# Designing an antibody against ClpS

The starting design is an antibody Fv set against the ATP-dependent Clp protease adapter protein ClpS from Mycobacteriales.

Target: MSSPSAPLATPDVELDVHTLSSENLPWLCIVWDDPVNLMSYVTYVFQTVLGFSKKRATELMMQVHTEGKAVVSSGEKDKVEGDVKKLHTAGLWATMQQAG

Starting design: VH: EVQLVESGPGLVKPSETLSLTCTVSRFSVSDYAWTWIRQPPGKGLEWIGGIFSKSSTFYSSWAKSRVTISVDTSKNQFSLKLSSVTAADTAVYYCARLGRRRGSSNYRFDLWGQGTLVTVSS VL: DIQMTQSPSSLSASVGDRVTITCQSIKSSSFLFGGWYQQKPGKAPKLLIYETDKLQSGVPSRFSGSGSGTDFTLTISSLQPEDFATYYCAGLDLFTLKWTFGQGTKVEIK

This is the structural model for those sequences.
């Protein structure tokens, strides 16, 4: 159960694409930078909708701000569809795509 | 009170690149998402794609391989390039704002340019 | 991409008539309705209805919208001379952020 310590910059979502065929790769939920929402609101949504700690939510928000996007969720298609819908309801720009 | 103005050549030869610019007035191009929509003569509206920020662009499935949308904040403009044009690309091209309120998922094309006809002809 | 079908493709009506236009999406799981737009010949489209049933500022109250899921309706309660135009619905695929317009409904004078 316990994993070794991961690098601090690593997202809470871990992907191991080397163990999956391209057809079975997980789906990714991607949040995109947008000109309307305040950085503090984005952080709040990551905490309340996706359940991240404030520290992790802030890291992901900063990635969205500085890099234009961040992967904020991954997994089975239905799970990721649900996450995208919740983020849209909160007013964020979110999409999904299969890894690879 | 024209707030969005499309500009560019009205005639483009087949196989060349169609290039249009939308000049934005009274709003910062940095504060909103922007989109291009076209309408072939006598036909309906066709969404091409949009730009949410410098690095966030989205395209219709047909546009992905041929279209680039970009923003120039210093000129308060955003642009469309459509490569390898054919007669099927003849249309009126509109730029538009994709508006919404902070914290809301209610998206709408609430501000439109007047449109510019681009004809693809040998 | 989301495909949307408007009905009818065209209609003829007289001033004073009640006009109903429908918009239907094939997909339900990713679909978000994007509102109704009016376009007169030679002019850019104009937003009429957003959020299913809310009138854009300056739109007369004879226009109304309704619907849910994949089926949406624009109604003009008493058609006026300035309402002869083509009407478009819009839709969004929530998962890919791609917009699509319906094919349009032309409303003509009888």
């Amino acid at each position: 159960m316990s994993s070794p310590s991961a690098p601090l910059a690593t997202p809470d979502v871990e992907l191991d694409v080397h163990t999956l065929s391209s057809e079975n790769l997980p789906w990714l939920c991607i949040v995109w930078d947008d000109p309307v929402n305040l950085m503090s609101y984005v952080t709040y949504v990551f905490q309340t909708v996706l359940g991240f700690s404030k520290k992790r939510a802030t890291e992901l928000m900063m990635q969205v701000h500085t890099e234009g996007k961040a992967v904020v969720s991954s997994g089975e298609k239905d799970k990721v569809e649900g996450d995208v819908k919740k983020l849209h309801t909160a007013g964020l720009w979110a999409t999904m795509q299969q890894a690879g | 009170e024209v707030q969005l103005v499309e500009s560019g050549p009205g005639l483009v030869k087949p196989s060349e690149t169609l290039s249009l610019t939308c000049t934005v007035s009274r709003f910062s191009v940095s504060d909103y998402a922007w989109t291009w929509i076209r309408q072939p003569p006598g036909k309906g509206l066709e969404w091409i794609g949009g730009i949410f920020s410098k690095s966030s662009t989205f395209y219709s499935s047909w546009a992905k391989s041929r279209v680039t949308i970009s923003v120039d904040t210093s000129k308060n403009q955003f642009s469309l390039k459509l490569s390898s044009v054919t007669a099927a690309d003849t249309a009126v091209y509109y730029c538009a704002r994709l508006g919404r309120r902070r914290g809301s998922s209610n998206y709408r094309f609430d501000l439109w340019g007047q449109g510019t006809l681009v004809t693809v002809s040998s | 991409d989301i495909q949307m079908t408007q009905s009818p493709s065209s209609l003829s009506a007289s001033v004073g008539d009640r006009v109903t236009i429908t918009c239907q999406s094939i997909k339900s799981s990713s679909f978000l309705f994007g509102g109704w737009y009016q376009q007169k010949p030679g002019k850019a489209p104009k937003l009429l209805i957003y959020e299913t049933d809310k009138l854009q500022s300056g739109v007369p109250s004879r226009f109304s919208g309704s619907g849910s899921g994949t089926d949406f309706t624009l109604t003009i309660s008493s058609l006026q001379p300035e309402d002869f135009a083509t009407y478009y619905c819009a839709g969004l695929d929530l998962f890919t952020l791609k917009w699509t317009f319906g094919q349009g409904t032309k409303v003509e004078i009888k």

All structures and binding effects here are computed, not measured. Numbering is sequential along each chain, and residues without a chain label belong to the target.

Heavy-chain F52, L98, R100 and Y107 and light-chain L97 and W99 surround target W93. The third heavy-chain loop also reaches D34 and V36 to L38, while light-chain F95 lies between a target helix and M96. Each variant is compared with the parent sequence, the best design so far.

## Heavy-chain Y to N at position 32 and R to K at 102; light-chain F to S at 95

Q: The tyrosine grazes P35, the arginine holds V36 and L38, and the phenylalanine meets E81, V84, K85 and M96. What happens when all shrink?

A: Computed binding goes down sharply, and no reliable pose emerges. Losing the aromatic packing at light-chain 95 is a plausible cause, though not an isolated one.

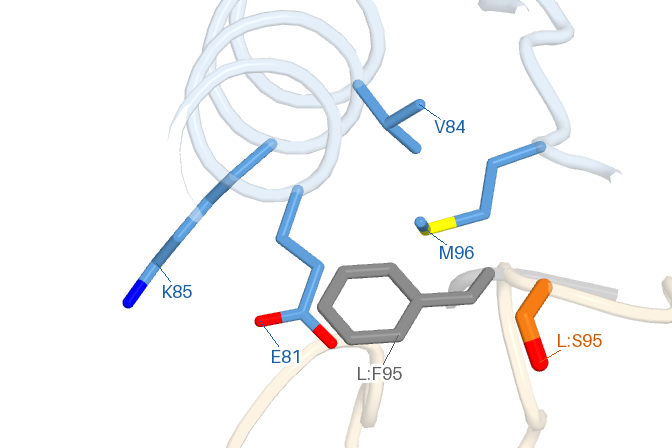
Light-chain F (gray) to S (orange) at position 95, with target E81, V84, K85 and M96 (blue). Throughout, dashed lines are the polar contacts of just the one model drawn; only those that persist from model to model count as bonds in the text.

## Heavy-chain D to E at position 31

Q: The aspartate brushes P35 and V36. Does a longer acid matter?

A: The substitution is predicted to be neutral and is not kept. Glutamate stays equally peripheral, although heavy-chain S53 gains a hydrogen bond to D33.

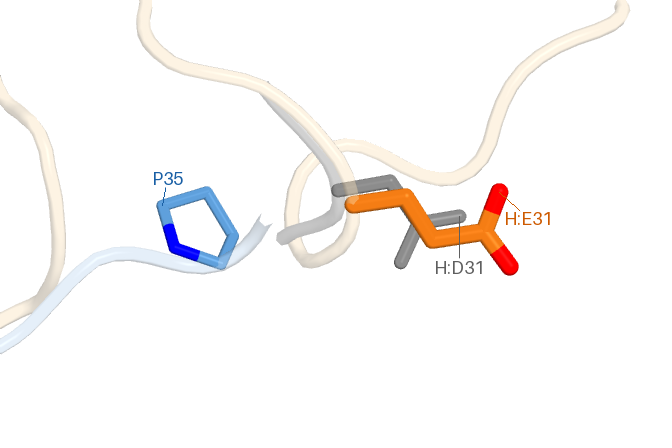
Heavy-chain D to E at position 31, beside P35.

## Heavy-chain F to L at position 52, R to L at 101 and S to L at 104

Q: The phenylalanine rests on W93, the arginine skims V36, and the serine skims G91. How do leucines compare?

A: Predicted binding is about unchanged, so the parent sequence stays. Heavy-chain L52 still meets W93, suggesting that an aliphatic side chain can serve there. Heavy-chain L101 remains marginal, and heavy-chain L104 has no lasting contact.

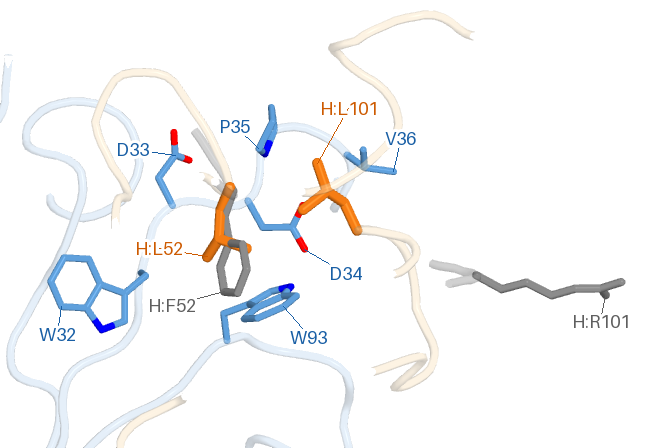
Heavy-chain F to L at position 52 and R to L at 101, with W32 through V36 and W93.

## Heavy-chain S to G at position 104

Q: This serine only grazes G91. What does removing its side chain do?

A: Predicted binding is much weaker, despite a new hydrogen bond between the glycine and G91 backbones. The contacts do not explain this; glycine may make the loop too flexible.

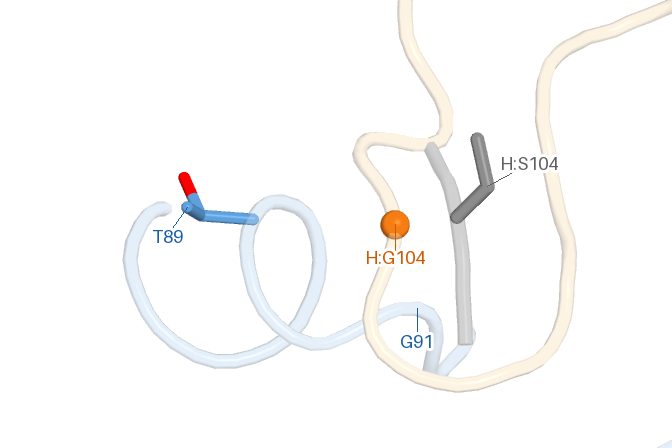
Heavy-chain S to G at position 104, near T89 and G91.

## Heavy-chain F to T at position 58 and R to K at 100; light-chain F to L at 95

Q: Heavy-chain F58 lies against W32, the arginine engages D34, G91 and W93, and light-chain F95 spans the helix and M96. How does this variant fare?

A: It comes out far behind in the prediction, without a dependable pose. Removing both aromatic rings may cost too much packing, but the effects cannot be separated here.

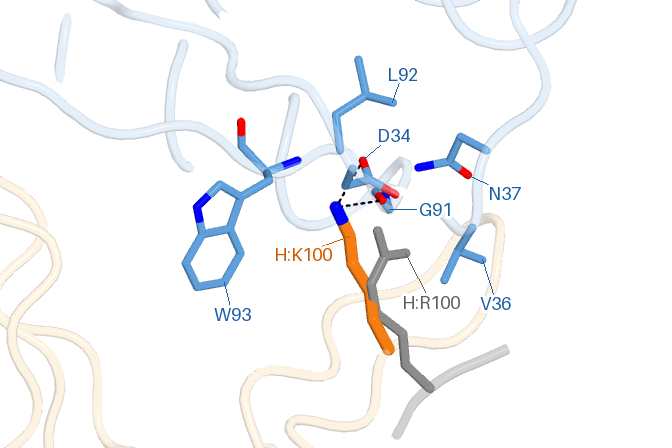
Heavy-chain R to K at position 100, with D34, G91 and W93.

## Heavy-chain A to R at position 33

Q: The alanine lightly touches P35. What does a long, positive side chain do here?

A: It is predicted to diminish binding. Arginine forms a salt bridge with D34 and presses on P35, but heavy-chain R100 loses its W93 packing and heavy-chain G103 its hydrogen bond to N37. The added bulk probably disturbs that neighbouring loop.

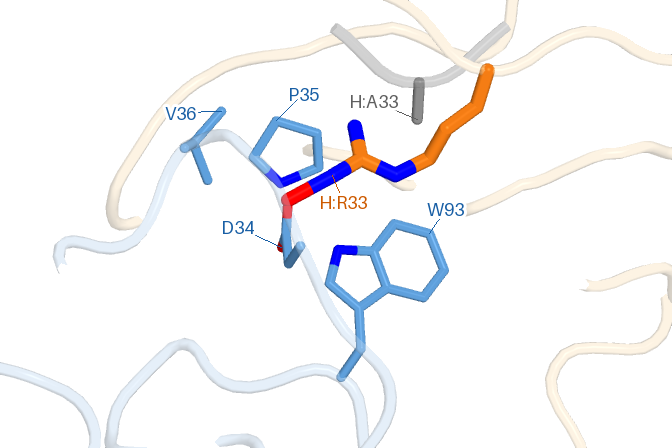
Heavy-chain A to R at position 33, with D34, P35, V36 and W93.

## Heavy-chain Y to T at position 32 and S to R at 105; light-chain L to I at 94

Q: The tyrosine brushes P35, and the serine H88, T89 and G91. The leucine packs against H88 and hydrogen-bonds to it through its own backbone. What follows from replacing them?

A: Computed binding goes up, and this variant becomes the parent sequence. Arginine lies against H88 and T89, isoleucine meets K85 and H88 without the hydrogen bond, and threonine stays peripheral. Fuller coverage of the helix may explain the gain, though no single substitution can be credited.

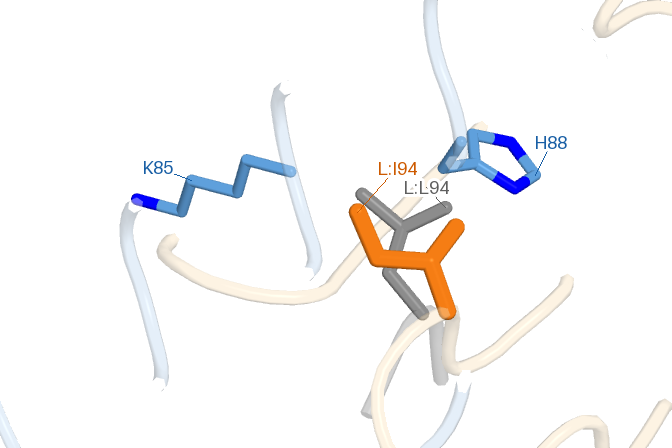
Light-chain L to I at position 94, beside K85 and H88.

## Light-chain L to I at position 32

Q: This leucine now rests on H88. How does its isomer compare?

A: The substitution is predicted to be deleterious. Isoleucine hardly reaches H88, probably because branching nearer the backbone puts its bulk in a different place.

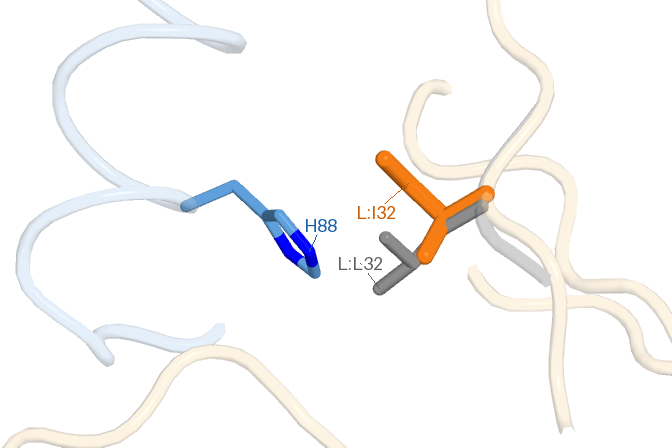
Light-chain L to I at position 32, beside H88.

## Heavy-chain T to S at position 32, S to D at 55 and Y to K at 107

Q: The threonine skims P35 and V36, the serine skims W32, E67 and G68, and the tyrosine packs against H88 and W93. Which way does the prediction move?

A: Predicted binding is weaker. Lysine still meets H88 and W93, while the new serine and aspartate graze only P35 and W32, respectively. A flexible chain may suit those rings less than tyrosine does, but the other substitutions could contribute.

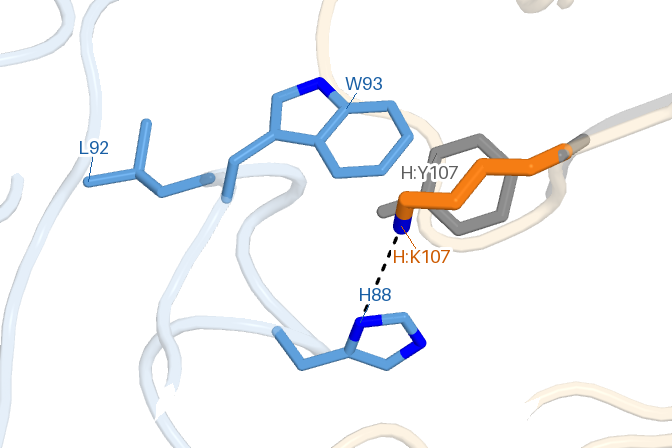
Heavy-chain Y to K at position 107, with H88, L92 and W93.

## Heavy-chain R to K at position 100

Q: The arginine forms a salt bridge with D34, hydrogen-bonds to the G91 backbone and lies on W93. What does lysine do alone?

A: It is predicted to boost binding and joins the parent sequence. Lysine keeps the G91 and W93 contacts but loses the salt bridge, so contacts alone do not explain the gain. Its smaller head may fit better. The earlier variant containing it presumably suffered from the accompanying substitutions.

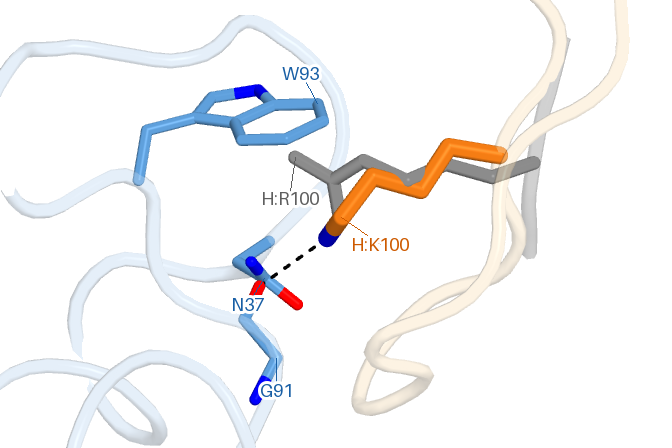
Heavy-chain R to K at position 100, with the old binder overlaid on the new pose near N37, G91 and W93.

## Heavy-chain F to Y at position 58

Q: The phenylalanine sits against W32. What does adding a hydroxyl do?

A: Computed binding goes down steeply. The ring now meets W93 instead, and light-chain W99 loses its W93 contact. Accommodating the hydroxyl seems to rearrange this aromatic cluster.

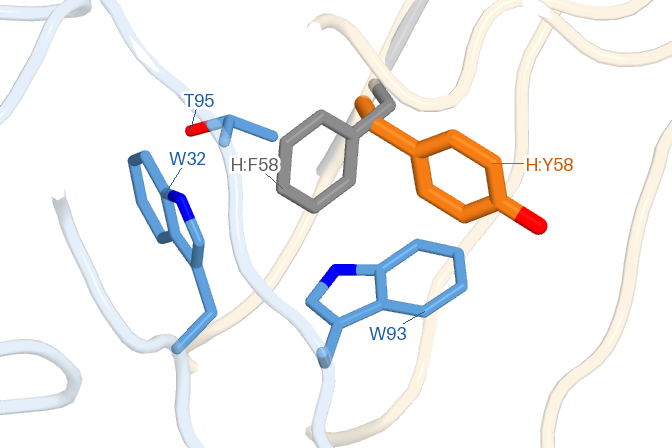
Heavy-chain F to Y at position 58, with W32, W93 and T95.

## Heavy-chain F to E at position 58

Q: What if an acid replaces the same ring against W32?

A: This is predicted to be strongly deleterious. Glutamate makes no stable target contact, consistent with a site that prefers a nonpolar ring.

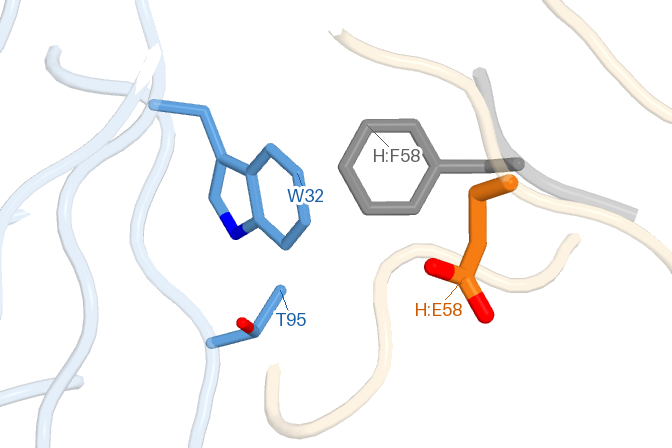
Heavy-chain F to E at position 58, near W32 and T95.

## Heavy-chain R to Y at position 102

Q: The arginine hydrogen-bonds to the V36 backbone and leans on L38. How does tyrosine fare?

A: It comes out behind in the prediction. Tyrosine covers V36, N37, L38 and Y41, but the hydrogen bond disappears, as does the contact between light-chain W99 and W93. Broader packing apparently does not compensate.

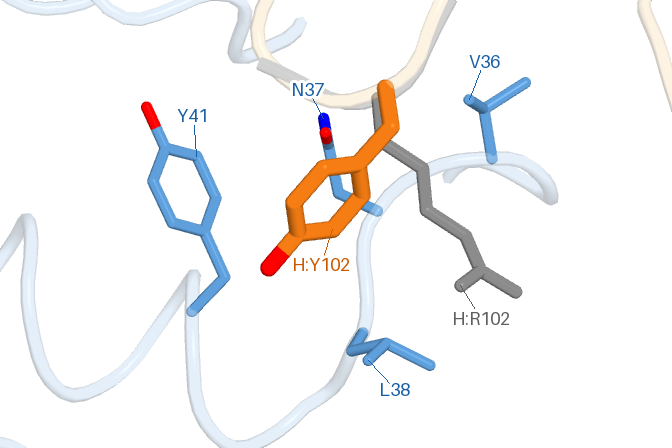
Heavy-chain R to Y at position 102, with V36, N37, L38 and Y41.

## Heavy-chain D to S at position 31

Q: The aspartate still brushes P35 and V36. Does its charge matter?

A: Computed binding holds about level, and the parent sequence stays. Serine makes the same faint contacts, suggesting a tolerant edge position.

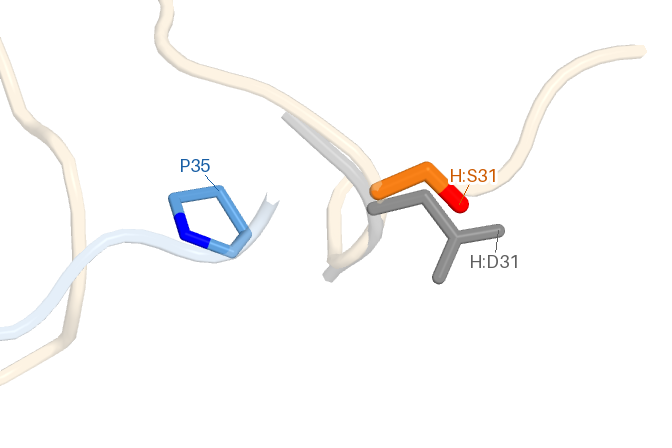
Heavy-chain D to S at position 31, beside P35.

## Heavy-chain R to E at position 102; light-chain L to N at 32 and L to W at 97

Q: The arginine holds V36 and L38, light-chain L32 meets H88, and light-chain L97 meets W93 and T95. What is the combined effect?

A: Predicted binding is weaker. Glutamate hydrogen-bonds to the backbone of L38 rather than V36, asparagine scarcely reaches H88, and tryptophan adds H88 packing. Heavy-chain K100 and light-chain W99 both lose their W93 packing, perhaps through crowding, though the cause is not isolated.

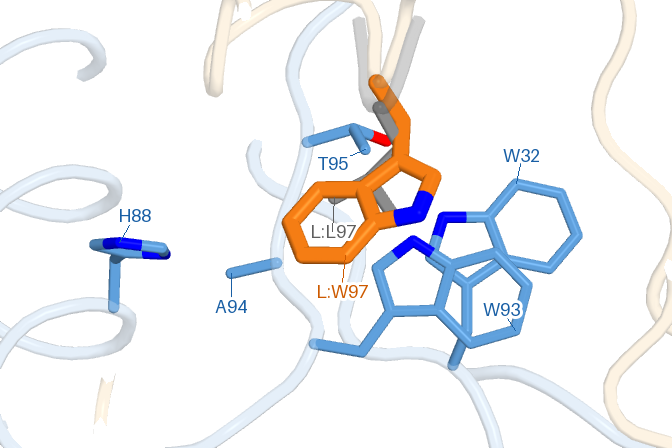
Light-chain L to W at position 97, with H88, W93 and T95.

## Heavy-chain T to Y at position 32 and K to M at 100; light-chain L to W at 97

Q: The threonine grazes P35 and V36, the lysine holds G91 and W93, and the leucine meets W93 and T95. What do these replacements bring?

A: They are predicted to diminish binding greatly. The pose shifts: tyrosine has no lasting contact, methionine merely brushes V36, and tryptophan keeps W93 but not T95. Methionine cannot donate lysine's hydrogen bond, which may contribute alongside the added bulk.

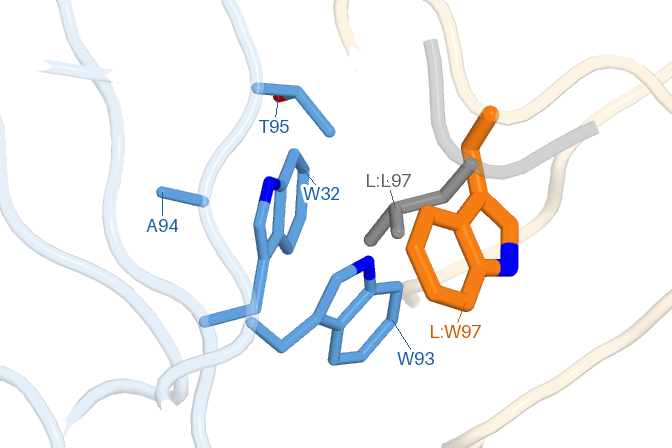
Light-chain L to W at position 97, with W32, W93, A94 and T95.

## The final design and what ClpS wants

The best design carries heavy-chain Y to T at position 32, R to K at 100 and S to R at 105, plus light-chain L to I at 94. Its predicted binding is much stronger than the starting design's, and its interface is modelled with confidence.

Final design: VH: EVQLVESGPGLVKPSETLSLTCTVSRFSVSDTAWTWIRQPPGKGLEWIGGIFSKSSTFYSSWAKSRVTISVDTSKNQFSLKLSSVTAADTAVYYCARLGKRRGSRNYRFDLWGQGTLVTVSS VL: DIQMTQSPSSLSASVGDRVTITCQSIKSSSFLFGGWYQQKPGKAPKLLIYETDKLQSGVPSRFSGSGSGTDFTLTISSLQPEDFATYYCAGLDIFTLKWTFGQGTKVEIK

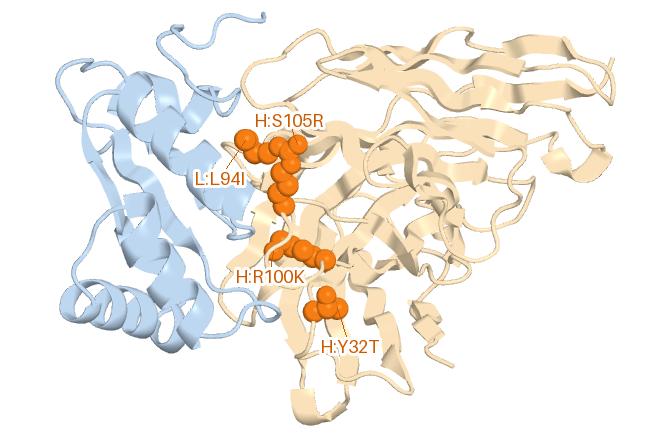
The final complex, with ClpS pale blue, the antibody pale orange and substituted side chains as orange spheres.

The predictions favor a hydrophobic enclosure for W93, built from heavy-chain F52 and light-chain L97 and W99, with phenylalanine at heavy-chain 58 against W32. Along the helix, they favor light-chain L32 on H88 and, on evidence from combined substitutions only, heavy-chain R105 and light-chain I94 and F95. Long hydrogen-bond donors suit the target's loop backbone: lysine at heavy-chain 100 for G91 and arginine at heavy-chain 102 for V36.

Heavy-chain 31 appears tolerant. The predictions disfavor glycine at heavy-chain 104, arginine at heavy-chain 33, polar groups at heavy-chain 58, and new contacts gained at the expense of existing packing around W93.